# Substitutions in a minibinder against bacterial glutaredoxin

The starting design is an 80-residue helical minibinder that rests mainly its third helix against a bacterial glutaredoxin. All structures and binding changes here are computed, not measured.

Target sequence: MDAQEQIREQITQSPVVLYMKGSPAMPQCGFSSTAVQLLRACGVREFVSVNVLESPEIRQGIKDFSNWPTIPQLYVKGEFVGGCDIMREMYASGELQQLLGGLGPN

Starting binder: GLSPAERRRRMRRLARRVVEIVRRGNLSRRDRREIRALLREIERLGGMSPYEAVEYVSDEDDDLTPEEIEELLEIAMAYP

Binder helices 3 and 4 surround target F31, while the binder's acidic D59 and D62 face a basic patch formed by target K21, R59 and K63. Below, residues belong to the binder unless marked as the target's.

## Step 1: E to I at position 55, L to D at position 73

In helix 3, E55 touches target F31, T70 and C84 and hydrogen-bonds to the target backbone at C84 and D85. L73, in helix 4, meets target F31. Binding is predicted to suffer greatly.

I55 keeps target F31 and T70 but loses the hydrogen bonds, and D73 loses contact. Both losses may matter, and a new bond from Y51 to target R88 does not compensate.

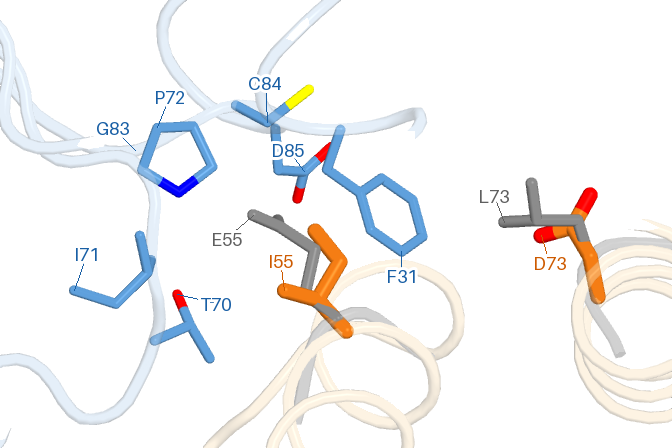
E to I at position 55 and L to D at position 73 near target F31 and C84, with old side chains gray, new ones orange and target residues blue. In every panel, a dashed line is a polar contact in that particular model; the text goes by what most predictions agree on, which may be fewer bonds.

## Step 2: E to I at positions 52 and 60, P to D at position 66

E52, in helix 3, lies against target W68 and the like-charged target D85. E60 (helix 3) and P66 (helix 4) have no steady contacts. The modelled hold on the target loosens.

D66 bonds to the target G30 backbone, but I52 loses target W68, and S49 and E55 each lose a hydrogen bond, which may outweigh the gain.

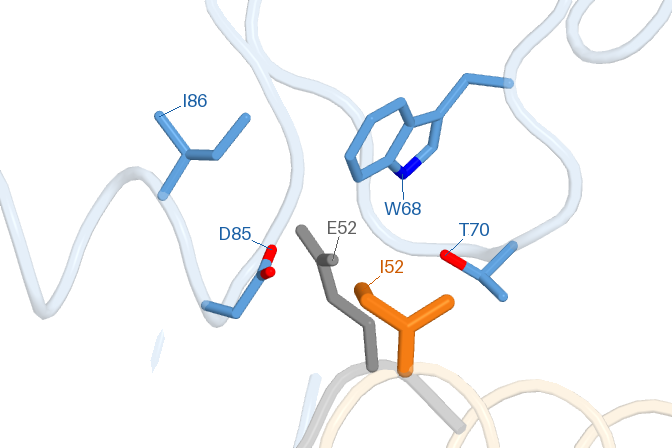
E to I at position 52 near target W68 and D85.

## Step 3: G to N at position 47, E to Q at position 52, D to E at position 59

Loop residue G47 has no steady contact, E52 adjoins target W68 and D85, and D59, in helix 3, forms salt bridges across the basic patch. Predicted affinity rises, and all three substitutions carry forward.

Q52 keeps its packing without the charge repulsion, E59 keeps the bridges and also lies against target K63, and N47 stays uninvolved. Either interface change could explain the gain.

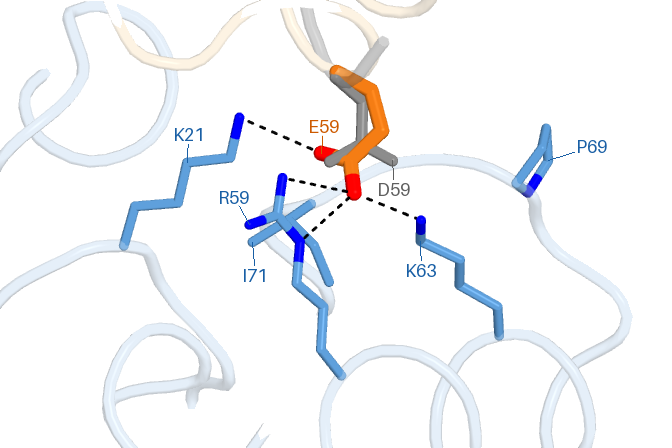
D to E at position 59 near target K21, R59 and K63.

## Step 4: E to D at position 55, I to L at position 69

E55 touches target F31 and T70 and bonds to the target D85 backbone. I69, in helix 4, meets target F31. The variant is expected to associate far less readily than the best design so far.

No reliable pose emerges. Aspartate may be too short to reach the backbone, or leucine may fit the ring poorly.

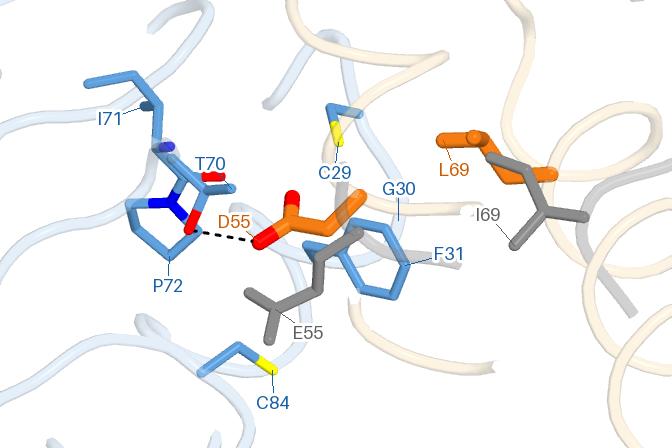
E to D at position 55 and I to L at position 69 near target F31 and T70.

## Step 5: Q to A at position 52, E to W at position 55, Y to F at position 56

Along helix 3, Q52 contacts target W68 and D85, E55 target F31, T70 and D85, and Y56 target P69 and T70. In the model, this combination seems highly unfavorable to binding.

The binder's placement is uncertain, but tryptophan may crowd the space glutamate occupies.

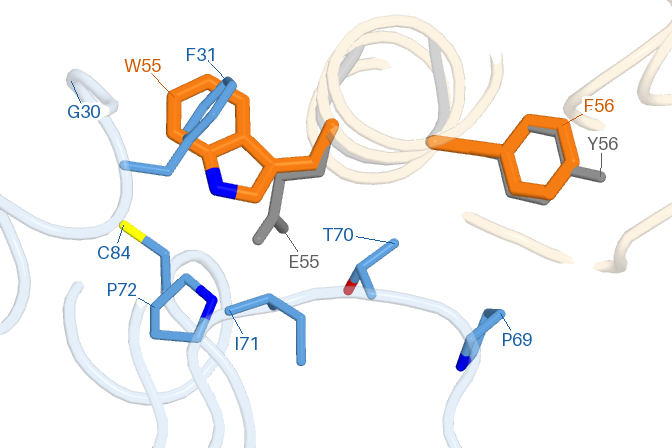
E to W at position 55 and Y to F at position 56, overlaid on the earlier pose near target F31 and P69.

## Step 6: Q to V at position 52, S to E at position 58, E to I at position 59

Q52 adjoins target W68 and D85, S58 in helix 3 touches target F31, and E59 bridges the basic patch. The predicted result is severely impaired binding.

The contacts are unresolved, though isoleucine's inability to form salt bridges is a plausible cost.

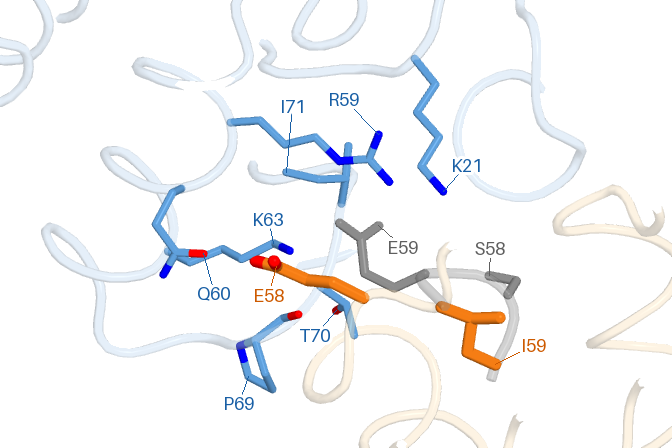
E to I at position 59 and S to E at position 58, overlaid on the earlier pose near target K21 and R59.

## Step 7: M to W at position 48, S to H at position 49, E to L at position 55

In the loop before helix 3, M48 grazes target P69 and S49 hydrogen-bonds to target D85, whose backbone E55 engages. The computed hold becomes much looser.

There is no dependable pose. Leucine cannot replace glutamate's hydrogen bond, and the bulkier loop may also interfere.

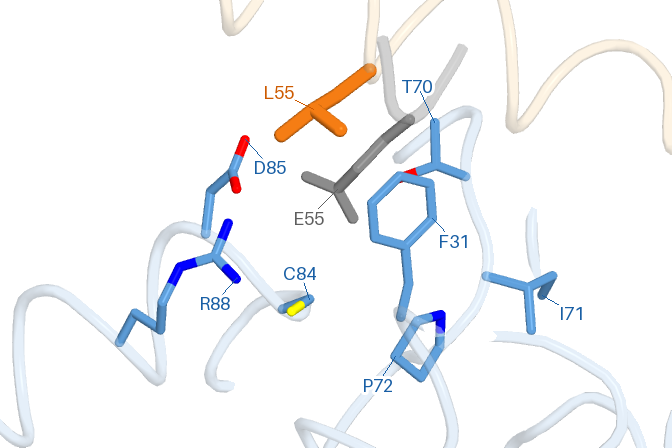
E to L at position 55 near target F31, T70 and D85.

## Step 8: Y to L at position 51, Q to G at position 52, E to R at position 55

Y51, in helix 3, spans target F31, C84, D85 and R88. Q52 and E55 also contact target D85. Predicted affinity falls sharply.

The complex is poorly defined. Charge reversal, a smaller side chain at 51 and a helix-weakening glycine could each contribute.

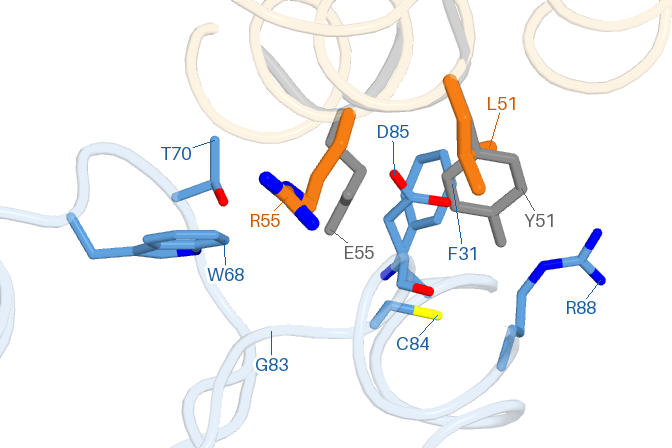
E to R at position 55 and Y to L at position 51, overlaid on the earlier pose near target F31 and D85.

## Step 9: M to Y at position 48, Y to L at position 51, E to M at position 55

M48 brushes target P69, while Y51 and E55 both engage target F31 and D85. The modelled variant associates far less readily.

Y48 rests on target P69 and M55 on target F31, T70, C84 and D85, but the backbone bond is gone. L51 loses target C84, and Y56 loses target T70. The added nonpolar contact apparently cannot cover these losses.

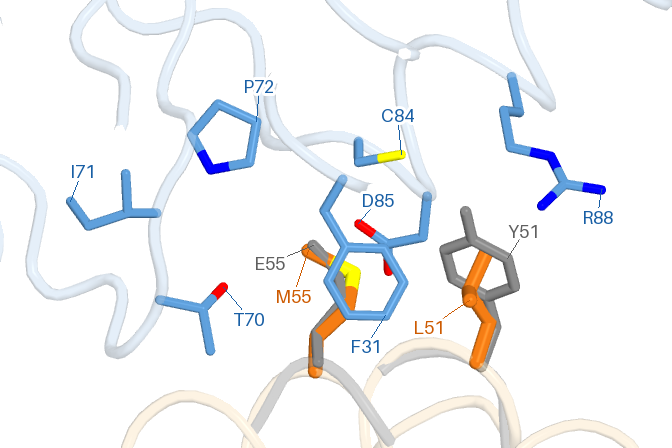
E to M at position 55 and Y to L at position 51 near target F31 and C84.

## Step 10: E to Y at positions 55 and 59

E55 bonds to the target D85 backbone, and E59 pairs with the basic patch. Replacing both appears strongly unfavorable to predicted binding.

No trustworthy placement results, plausibly because bulky neutral rings cannot stand in for carboxylates.

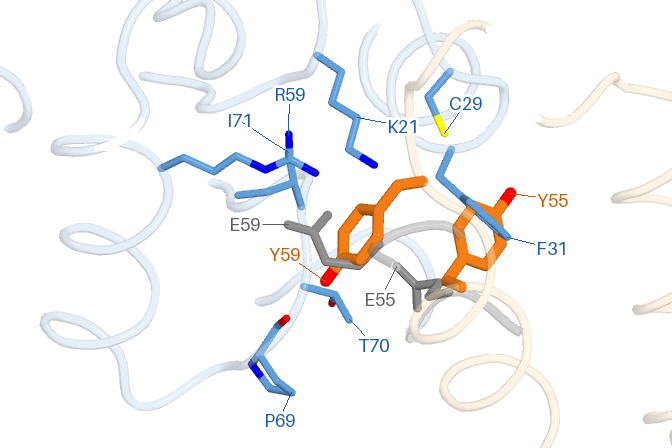
E to Y at positions 55 and 59, overlaid on the earlier pose near target K21, F31 and R59.

## Step 11: A to E at position 5, V to A at position 19, Y to A at position 56

A5 and V19, in helix 1, lack steady target contacts, while Y56 rests on target P69 and T70. Predicted binding is enhanced, and all three substitutions are kept.

E5 and A19 remain out of contact, A56 only skims target T70, and Q52 gains a hydrogen bond to target D85. Small, helix-favoring alanine may let helix 3 settle better, though its effect is not isolated.

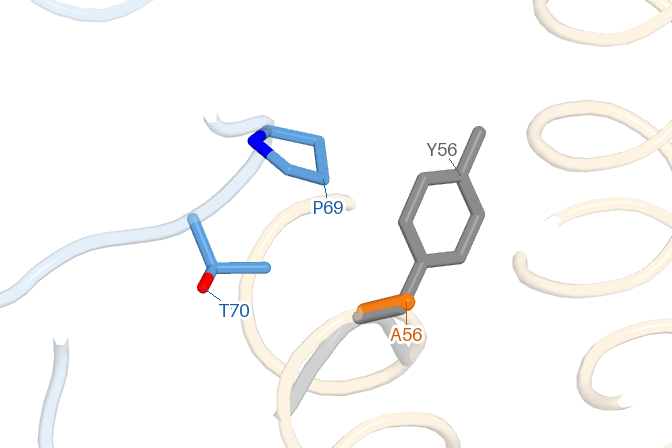
Y to A at position 56 near target P69 and T70.

## Step 12: S to A at position 58, P to D at position 66

S58 touches target F31 and bonds through its backbone to target K21. P66 has no steady partner. The computed hold tightens, making this the best design so far.

A58 preserves both contacts, and D66 bonds to the target G30 backbone. That bond may help, although it also forms in the weaker variant of step 2. Alanine may also suit the neighboring ring better.

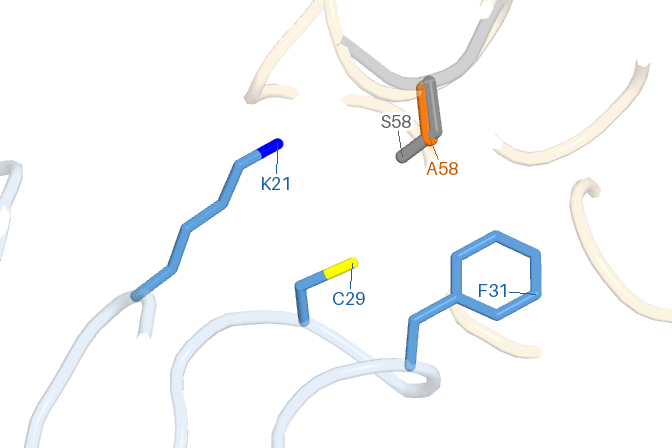
S to A at position 58 near target K21 and F31.

## Step 13: Y to W at position 51, E to Q at position 59

Y51 covers target F31, C84, D85 and R88, and E59 bridges the basic patch. Expected affinity drops steeply.

Without a credible pose, extra bulk at 51 and lost charge at 59 both remain possible causes.

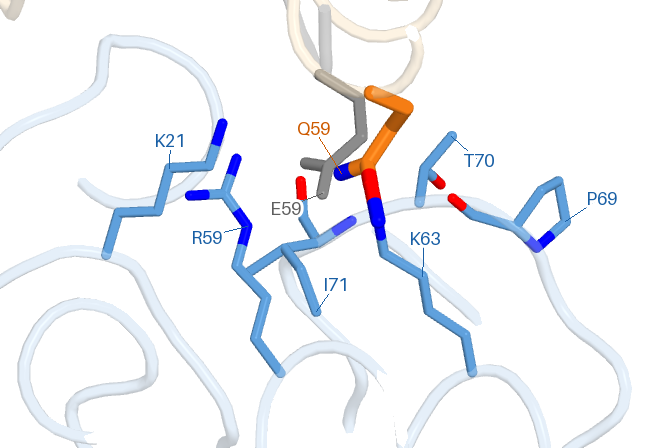
E to Q at position 59 near target K21, R59 and K63.

## Step 14: V to A at position 54, D to E at positions 62 and 66

V54, in helix 3, touches target F31, loop residue D62 bridges target K21 and R59, and D66 bonds to target G30. The variant is predicted to associate much less readily.

A54 scarcely reaches target F31, and E62 bridges only target R59. These losses probably dominate, since E66 keeps its bond and adds contact with target C29.

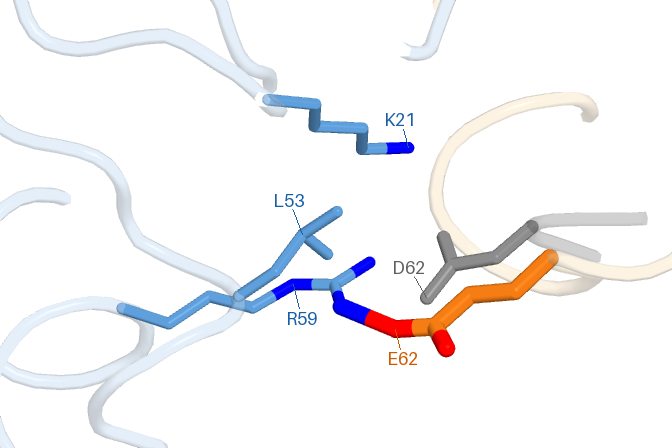
D to E at position 62 near target K21 and R59.

## Step 15: Y to W at position 51, A to I at position 58, D to Y at position 62

Y51 and A58 adjoin target F31, and D62 pairs with target K21 and R59. These substitutions seem very unfavorable to modelled binding.

The pose is undetermined. Crowding around target F31 and lost salt bridges are both plausible.

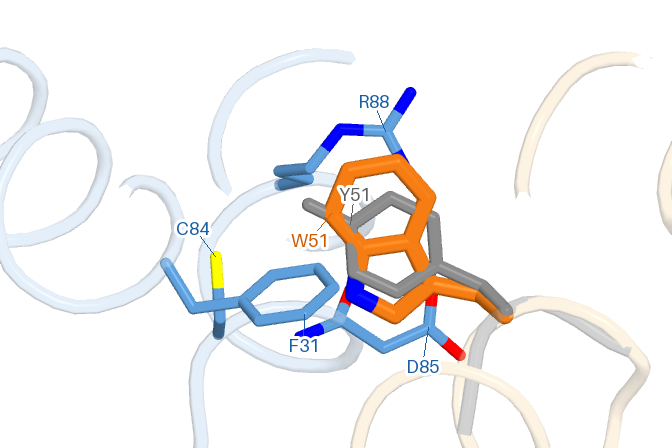
Y to W at position 51, overlaid on the earlier pose near target F31 and R88.

## Step 16: Q to E at position 52, A to Y at position 56, E to N at position 59

Q52 bonds to target D85, A56 grazes target T70, and E59 bridges the basic patch. A large impairment of binding is predicted.

E52 restores the like-charge pairing, and Y56 regains target P69 and T70. N59 contacts target R59, T70 and I71 but forms no salt bridges, which is probably a major cost.

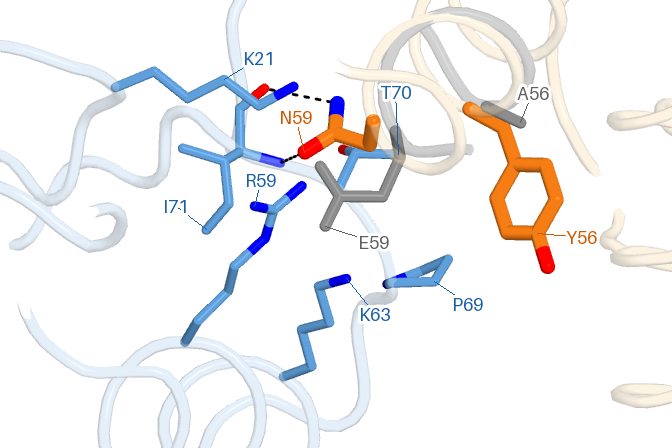
E to N at position 59 and A to Y at position 56 near target R59, P69 and I71.

## Step 17: V to A at position 18, Q to E at position 52

V18, in helix 1, has no steady contact. Q52 touches target W68 and bonds to target D85. The predicted hold stays about as it was, and neither substitution is kept.

E52 trades its bond for a like-charge pairing and D66 loses its bond, while M48 and E55 gain packing. These shifts may cancel, suggesting that charge at 52 is not decisive.

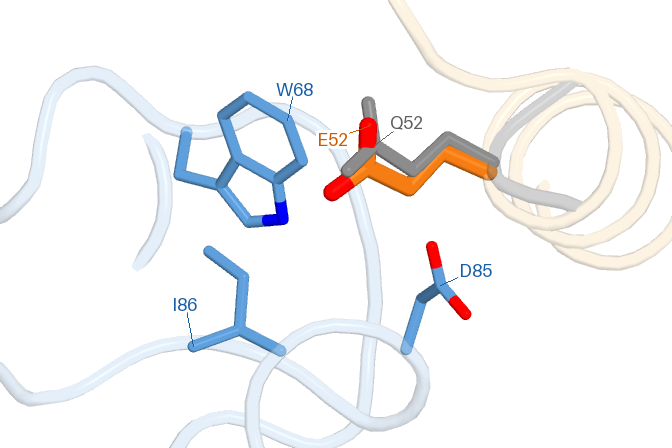
Q to E at position 52 near target W68 and D85.

## The resulting design

The overall best combines steps 3, 11 and 12. Its interface is confidently modelled, and it is predicted to bind far better than the start.

Final binder: GLSPEERRRRMRRLARRVAEIVRRGNLSRRDRREIRALLREIERLGNMSPYQAVEAVAEEDDDLTDEEIEELLEIAMAYP

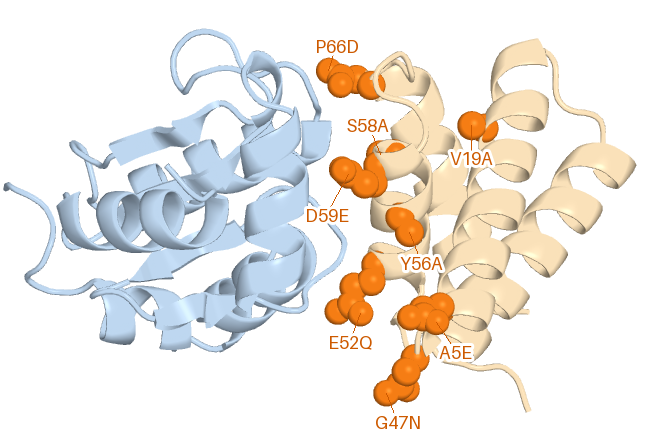
The final complex, with the target pale blue, the binder pale orange and substituted side chains as orange spheres.

## What this target wants

The predictions favor acidic side chains facing target K21, R59 and K63, specifically E59 and D62. They also favor close packing around target F31 from aromatic Y51, small A58 and aliphatic V54, I69 and L73.

Glutamate is preferred at 55. Every variant replacing it fares far worse, although each carries other substitutions, and its early backbone bonds are absent from the final model. Alanine suffices at 56, while polar S49 and Q52 bond to target D85, and D66 to target G30.

The predictions argue against neutralizing 59 or 62, replacing E55, or changing the size or charge of the nonpolar side chains around target F31.